# Side-chain variants of a nanobody against TusB

A helical leucine lay at the centre of the modelled binding site on TusB, a sulfurtransferase complex subunit from Gammaproteobacteria. The site covered one face of that helix and a neighbouring strand, and the binder was a 122-residue nanobody.

Target sequence: MTDANLYLIQASFDSTTTSLAQLNAMYAPQDSVVLMGDAVLHQHHPLCAQLDKIYVLENDAEILNGHLAKNVHPIDYAAFATLCLAHQRCISLK

Starting nanobody: QWQLVESGGGLVQAGGSLRLSCTASGFTGPIPLYGWYRQTAGNEREWVAFITSGGTTVYADSVKGRFTISRDNAKNTVYLQMNSLKPEDTAVYYCAALANLSPSSDVSRAYWGQGTPVTVSS

A model of the two together, with the target as the first chain:
């Protein structure tokens, strides 16, 4: 159990850059980030690239055709649920 | 004020069964996810099972086929039916809930019960 936040980036492709700017203003070193849906297509955005680790769901990672950035880690749904329960707060940026 | 209260733990012989219950009260937002975790001394909590508000269930490999998670939304209660218990299942079992801060909030938090001890003797 950690006192950190988990950020869920659930924005559309077109609005994800705005959500990443919000993330950057709120993010602290112990926080975790999940890109979801079409937001995964922004994995190379500079604000994503600067993070040590980003999670994506395996199903969402399929649209990346095996082209995962070095800091992007696919997880299954059980690992995703465990992340949600392990953090103090889950914050959805849509 | 919120509460998560576990019950049903105890001492049982290997091969036996226990049913754990966890009742939620005082939450102001919906609870999309309940889970059961377990912990032995000196170790991190280990995930056991979760259930969503839509009824989807997922289990750790170590308990598949032996444990069943269910929920009764009218009673705000989640259950863990544990069959074919092994000494390795000995742990403190924790109920967890992921609950929204309000009906319309984009922020949710994890809430944990106090734990209920389970001992499986060989």
């Amino acid at each position: 159990m950690t006192d950190a936040n988990l950020y869920l980036i659930q924005a559309s492709f077109d609005s994800t850059t705005t959500s990443l700017a919000q993330l950057n203003a709120m993010y602290a070193p112990q926080d975790s980030v999940v890109l979801m849906g079409d937001a995964v297509l922004h994995q190379h955005h500079p604000l994503c690239a600067q993070l040590d680790k980003i999670y994506v769901l395996e199903n969402d990672a399929e649209i990346l055709n095996g082209h995962l950035a070095k800091n992007v880690h696919p997880i299954d749904y059980a690992a995703f649920a465990t992340l949600c329960l392990a953090h103090q707060r889950c914050i959805s940026l849509k | 004020q919120w509460q998560l209260v576990e019950s049903g733990g105890g001492l049982v012989q290997a091969g036996g069964s226990l049913r754990l219950s966890c009742t939620a009260s005082g939450f102001t937002g919906p609870i999309p996810l309940y889970g059961w975790y377990r912990q032995t001394a000196g170790n991190e909590r280990e995930w056991v099972a979760f259930i969503t508000s839509g009824g989807t269930t997922v289990y750790a490999d170590s308990v598949k086929g032996r444990f069943t998670i269910s929920r009764d939304n009218a009673k705000n209660t989640v259950y863990l039916q544990m069959n074919s218990l092994k000494p390795e299942d000995t742990a403190v079992y924790y109920c967890a809930a992921l609950a929204n801060l309000s009906p319309s909030s984009d922020v949710s938090r994890a809430y944990w019960g106090q734990g209920t001890p389970v001992t499986v003797s060989s």

All structures and binding outcomes were predicted by computer, and none was measured. Numbering is sequential along each chain and follows no antibody scheme.

In the starting complex, the target's Leu85 was surrounded by the binder's Leu33, Tyr37, Ala96, Ala110 and Trp112. The binder's Trp47 and Phe50 lay further along the helix, while its CDR3 loop formed backbone hydrogen bonds with the target strand. Each step made one mutation in the parent sequence, meaning the best binder up to that point.

## 1. Glutamate in place of Asp106

Asp106 in CDR3 formed a salt bridge with the target's Lys94 and a backbone hydrogen bond with its Ser92. With glutamate, the predicted outcome was a loss of affinity, and aspartate was kept. The variant could not be placed reliably on the target. Since the charge was preserved, the extra length may have spoiled the geometry at the end of the strand.

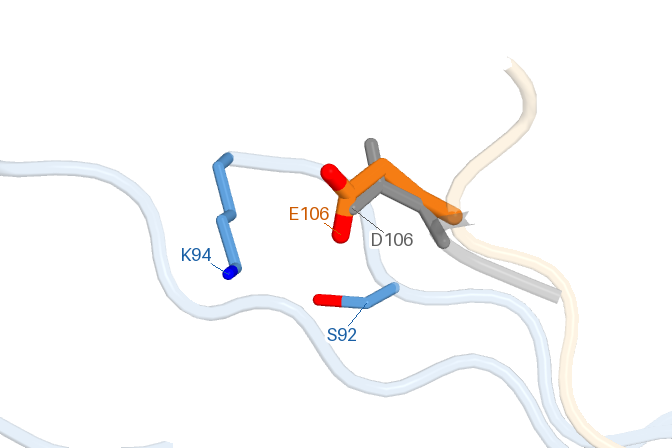
Glutamate (orange) in place of Asp106 (gray), with the target's Ser92 and Lys94 (blue). The close-ups each come from a single predicted structure, whose polar contacts are dashed; a bond that most other predictions lack is treated as absent in the text.

## 2. Threonine in place of Val107

Val107 in CDR3 rested against Arg89 and Ile91 of the target strand. According to the model, threonine likely diminished binding, so valine stayed. No dependable bound arrangement emerged. Threonine has nearly the shape of valine but trades a methyl for a hydroxyl, suggesting that this contact needed a nonpolar surface.

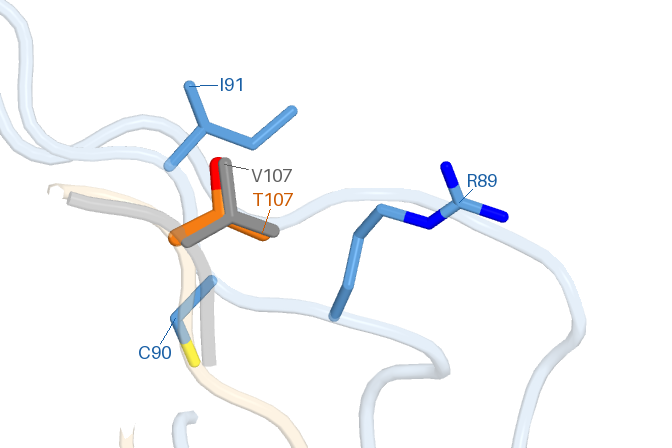
Threonine in place of Val107, with the target's Arg89, Cys90 and Ile91.

## 3. Proline in place of Ala110

Ala110 in CDR3 touched the target's Leu85. Proline improved the predicted affinity and entered the parent sequence. It retained the Leu85 contact and also reached the target's His87. The ring probably filled the space at the end of the helix, and its restricted backbone may have steadied CDR3.

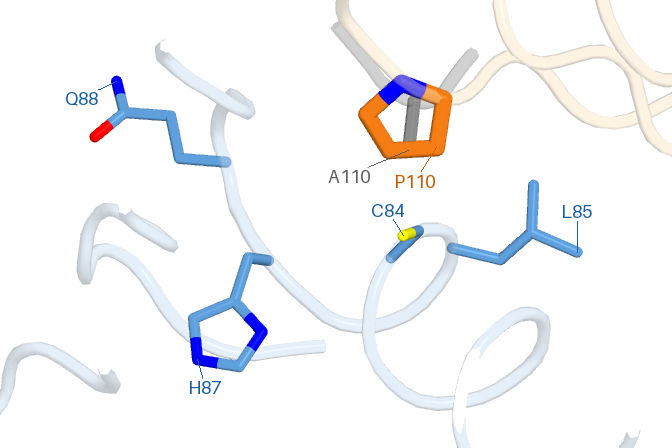
Proline in place of Ala110, with the target's Cys84, Leu85, His87 and Gln88.

## 4. Glutamine in place of Ala96

Ala96, at the base of CDR3, set its methyl group against the target's Leu85. With glutamine, modelled binding suffered badly, and the mutation was dropped. The complex was too uncertain for contacts to be assigned. A longer, polar side chain probably had no room beside the leucine.

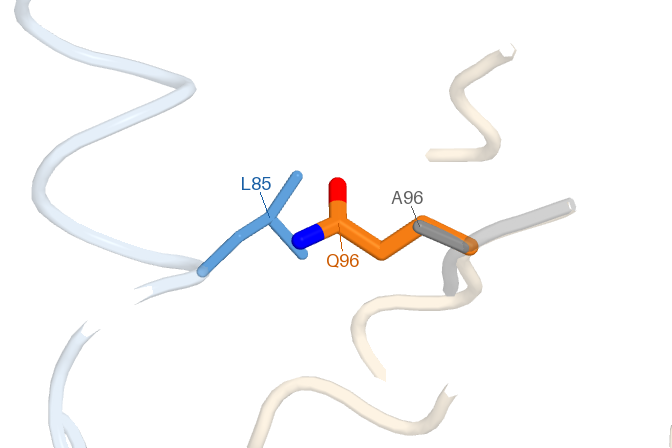
Glutamine in place of Ala96, laid onto the parent's pose, with the target's Leu85.

## 5. Tyrosine in place of Ser108

Ser108 in CDR3 shared a backbone hydrogen bond with the target's Cys90. In terms of predicted binding, tyrosine fell behind the parent sequence and was not kept. The hydrogen bond persisted and the ring gained no partner, so the contacts did not explain the decline.

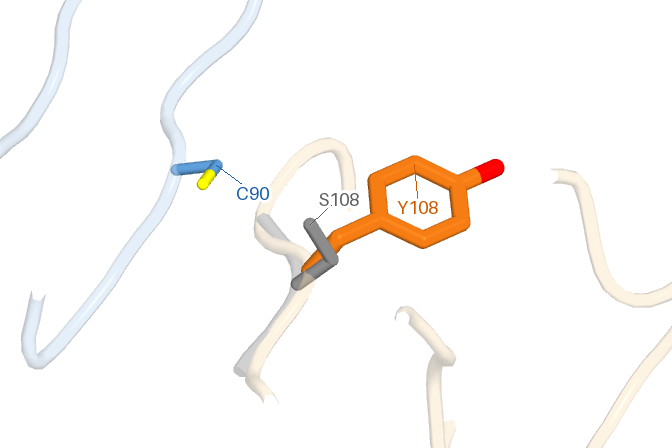
Tyrosine in place of Ser108, with the target's Cys90.

## 6. Threonine in place of Arg109

The binder's Arg109 lay against the target's Arg89, bringing like charges close together. Threonine moved computed binding neither clearly up nor down, and arginine remained. The new side chain still touched Arg89, without the repulsion. Either that repulsion cost little, or its relief was offset by losing the longer side chain.

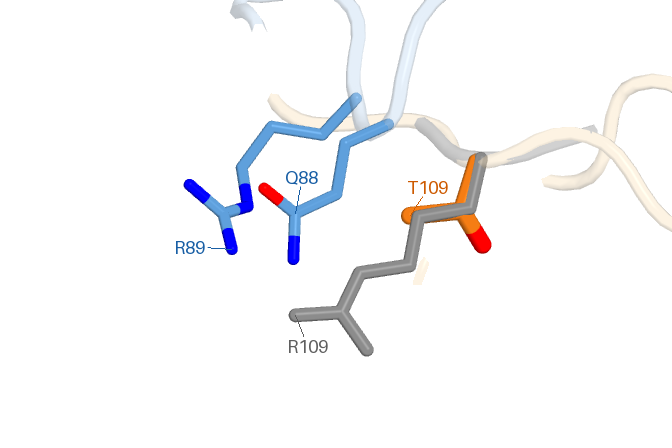
Threonine in place of Arg109, with the target's Gln88 and Arg89.

## 7. Isoleucine in place of Pro110

The binder's Pro110 contacted the target's Leu85 and His87. The prediction for isoleucine was a large loss of affinity, so proline was retained. The variant had no well-defined position on the target. Hydrophobicity alone seemed insufficient here, as the branched side chain may have crowded the site while freeing the backbone from the ring's restraint.

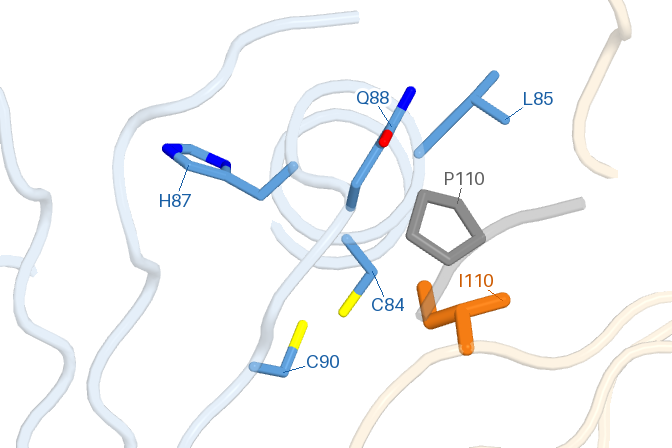
Isoleucine in place of Pro110, with the target's Cys84, Leu85, His87, Gln88 and Cys90.

## 8. Leucine in place of Pro32

Pro32 in CDR1 had no consistent contact with the target. The model indicated that leucine likely enhanced binding, and it was carried forward with Pro110.

Leucine made no lasting contact either. Elsewhere, the binder's Asp106 gained packing against the target's Ser92, while the binder's Leu33 and Arg109 drew away from the target's Ala81 and Arg89, respectively. These shifts gave no clear explanation, although an indirect effect on the shape of CDR1 was plausible.

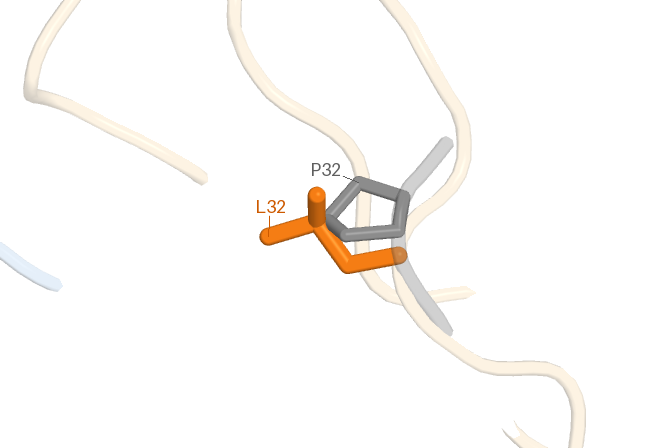
Leucine in place of Pro32, with no target residue near enough to be drawn.

## 9. Tryptophan in place of Leu98

Leu98 in CDR3 leaned on Cys84 of the target helix. Tryptophan greatly weakened the predicted affinity and was discarded. No trustworthy pose was obtained. The rigid indole ring was probably too large for a space that accommodated leucine.

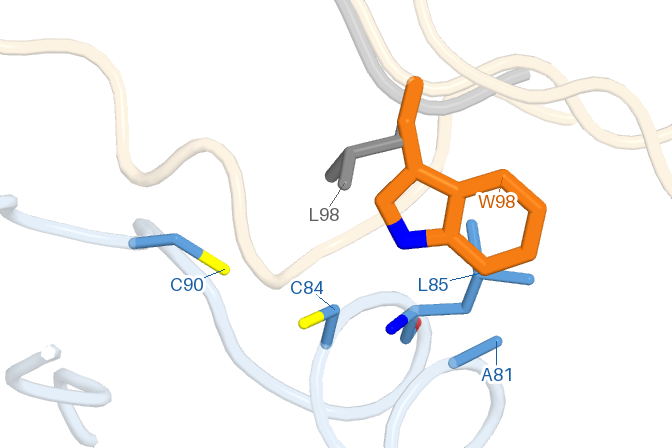
Tryptophan in place of Leu98, laid onto the parent's pose, with the target's Ala81, Cys84, Leu85 and Cys90.

## 10. Alanine in place of Phe50

Phe50 in CDR2 covered Ala78 and Ala81 of the target helix. With alanine, computed binding suffered severely, and phenylalanine stayed.

Alanine only grazed Ala81. The binder's Leu33 regained contact with that residue, and Pro110 lost a contact with the target's Met1. Small alanines leave a shallow nonpolar patch on a helix, and covering this one probably required a broad side chain from the binder.

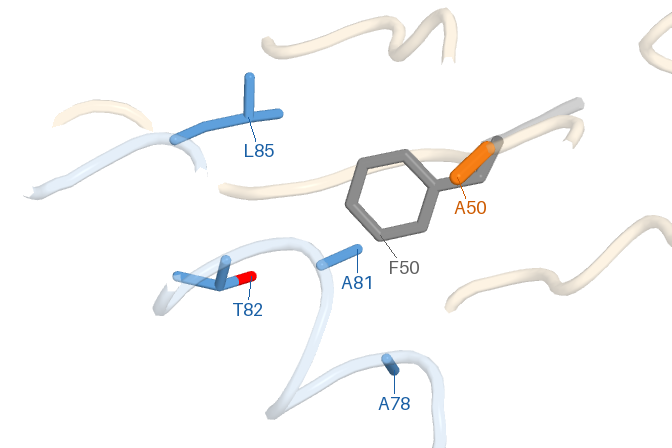
Alanine in place of Phe50, with the target's Ala78, Ala81, Thr82 and Leu85.

## 11. Methionine in place of Leu98

The binder's Leu98 still rested on the target's Cys84. For predicted binding, methionine was a large setback relative to the parent sequence, and leucine was kept.

Methionine nevertheless reached the target's Leu85 and Cys90 as well as Cys84, and the binder's Val58 met the target's Ala78. The wider contacts therefore did not explain the result. Together with step 9, it suggested that leucine's compact, branched shape mattered more than reach.

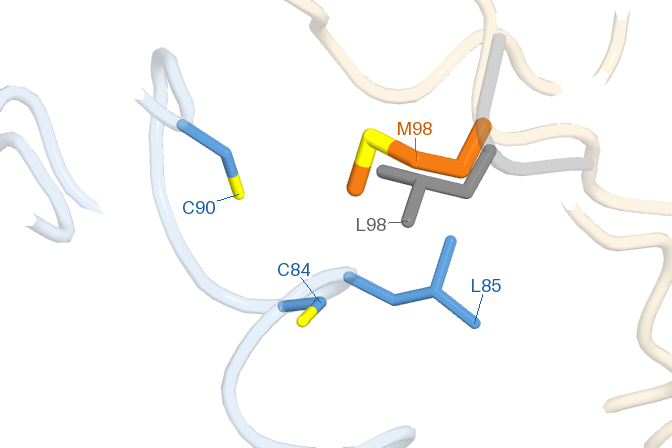
Methionine in place of Leu98, with the target's Cys84, Leu85 and Cys90.

## 12. Aspartate in place of Thr52

Thr52 in CDR2 lay against the target's Tyr77. Aspartate moved predicted binding sharply upward and joined Leu32 and Pro110 in the parent sequence.

It preserved the packing and added a hydrogen bond to Tyr77. A carboxylate is a good acceptor for a tyrosine hydroxyl, which probably contributed to the gain. The binder also resettled, with Leu33 meeting the target's Ala81 and Leu85, and Val58 meeting Tyr77. The binder's Tyr37 lost its hydrogen bond to the target's Thr82, and Pro110 parted from the target's Met1.

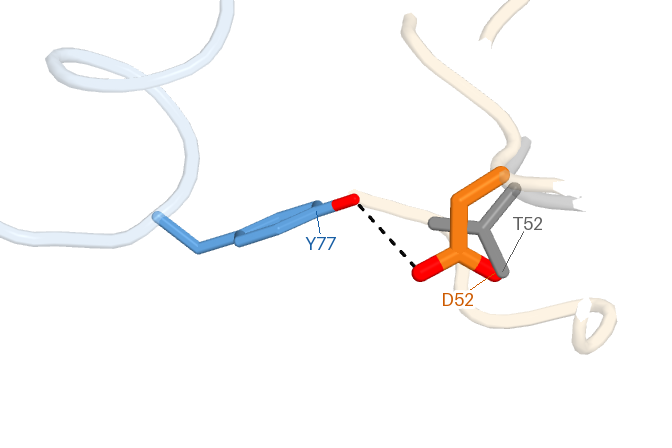
Aspartate in place of Thr52, with the target's Tyr77.

## 13. Threonine in place of Pro110

In the updated parent sequence, Pro110 still bridged the target's Leu85 and His87. The predicted result with threonine was a steep loss of affinity, and proline stayed. The model found no convincing placement. Like isoleucine, threonine branches close to the backbone and lacks the ring, so it may have fitted poorly for similar reasons.

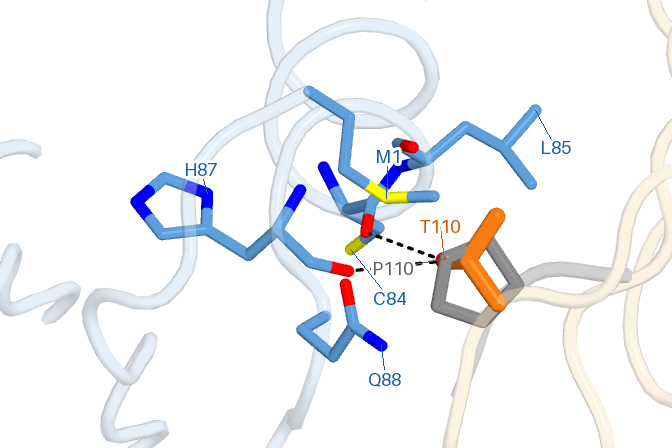
Threonine in place of Pro110, with the target's Met1, Cys84, Leu85, His87 and Gln88.

## 14. Aspartate in place of Val107

The binder's Val107 remained against the target's Arg89 and Ile91. By the model's estimate, aspartate likely reduced binding, and it was not adopted.

A salt bridge with Arg89 replaced the packing on both residues, and the binder's Arg109 came near the like charge of Arg89. As with threonine in step 2, a polar group appeared to be a poor exchange for nonpolar contact, even with an opposite charge available.

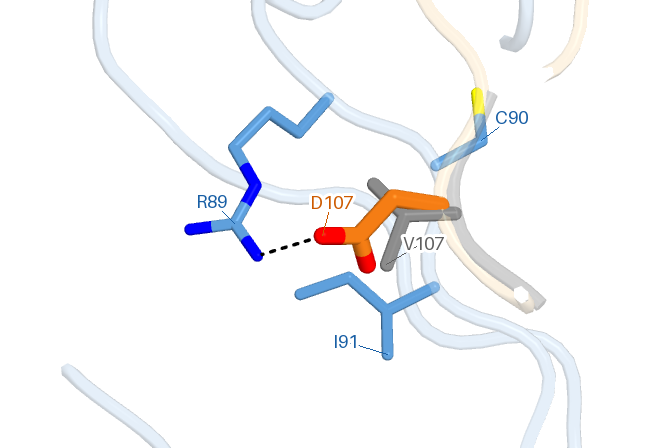
Aspartate in place of Val107, with the target's Arg89, Cys90 and Ile91.

## 15. Tryptophan in place of Ala96

The binder's Ala96 continued to touch the target's Leu85. Tryptophan weakened the computed affinity by a wide margin, so alanine was retained. The binding geometry was left unresolved. Glutamine and tryptophan differ in chemistry but both far exceed alanine in size, making lack of space the likely shared cause.

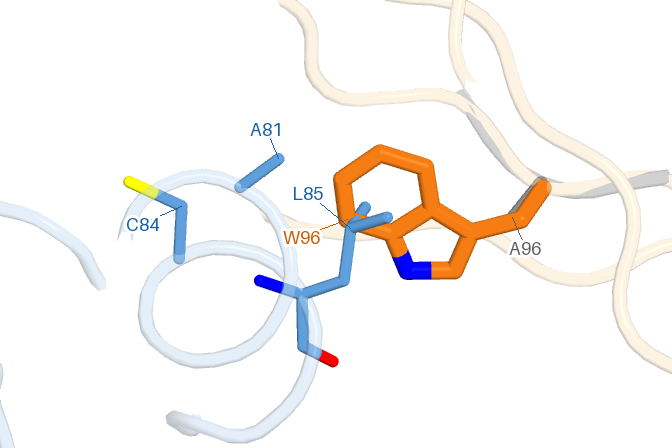
Tryptophan in place of Ala96, laid onto the parent's pose, with the target's Ala81, Cys84 and Leu85.

## 16. Glutamine in place of Phe50

By this step, the binder's Phe50 spanned the target's Ala78, Ala81 and Leu85. With glutamine, predicted binding suffered heavily, and the parent sequence stood. No reliable complex was modelled. Glutamine offers more reach than alanine did in step 10, but its flexible, polar side chain probably could not replace the ring's hydrophobic face.

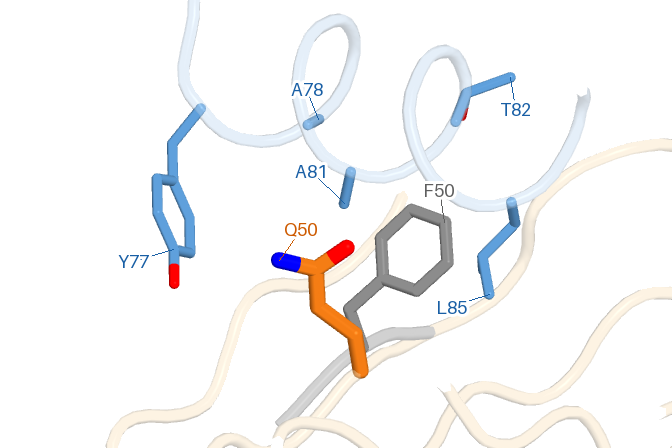
Glutamine in place of Phe50, with the target's Tyr77, Ala78, Ala81, Thr82 and Leu85.

## 17. Glycine in place of Pro110

The ring of the binder's Pro110 sat against the target's Leu85 and His87. In modelled binding, glycine fell far behind the parent sequence and was rejected.

Glycine merely brushed the target's Cys84, Leu85 and His87. The binder's Tyr37 regained its hydrogen bond and packing with the target's Thr82, and Arg109 hydrogen-bonded to the target backbone at Gln88. However, the binder's Leu33 left Leu85, and Asp52 lost all contact with the target's Tyr77. Removing both bulk and stiffness may have let the whole nanobody shift.

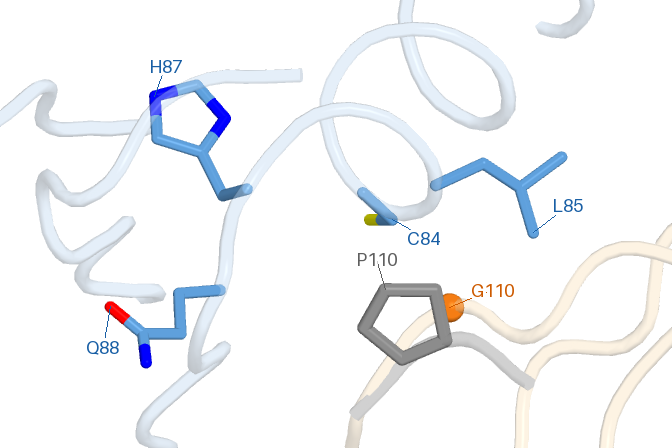
Glycine in place of Pro110, with the target's Cys84, Leu85, His87 and Gln88.

## The resulting design and the preferences of the site

The best design was that of step 12, with leucine in place of Pro32, aspartate in place of Thr52 and proline in place of Ala110. Its predicted binding was far better than that of the starting nanobody, and its interface was modelled with confidence.

Final nanobody: QWQLVESGGGLVQAGGSLRLSCTASGFTGPILLYGWYRQTAGNEREWVAFIDSGGTTVYADSVKGRFTISRDNAKNTVYLQMNSLKPEDTAVYYCAALANLSPSSDVSRPYWGQGTPVTVSS

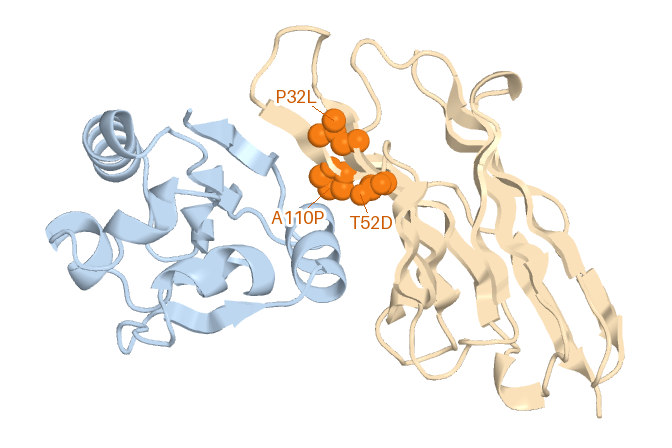
The final complex, with the target in pale blue, the binder in pale orange and the side chains that differ from the start as orange spheres.

Along the target helix, the predictions favored closely fitted nonpolar side chains on the binder: a small alanine at 96 against Leu85, leucine at 98 against Cys84, a broad phenylalanine at 50 over Ala78, Ala81 and Leu85, and proline at 110 against Leu85 and His87. They also favored a hydrogen-bond acceptor, aspartate, at 52 for the target's Tyr77, and leucine over proline at 32, outside the direct interface.

Along the target strand, they favored aspartate at binder position 106 for Lys94, nonpolar valine at 107 against Arg89 and Ile91, and serine over tyrosine at 108, with backbone pairing to the target's Cys90 and Ser92. Position 109 tolerated either arginine or threonine. The predictions argued against bulk at 96, longer side chains at 98 or 106, small or polar residues at 50, polarity at 107 and giving up proline at 110.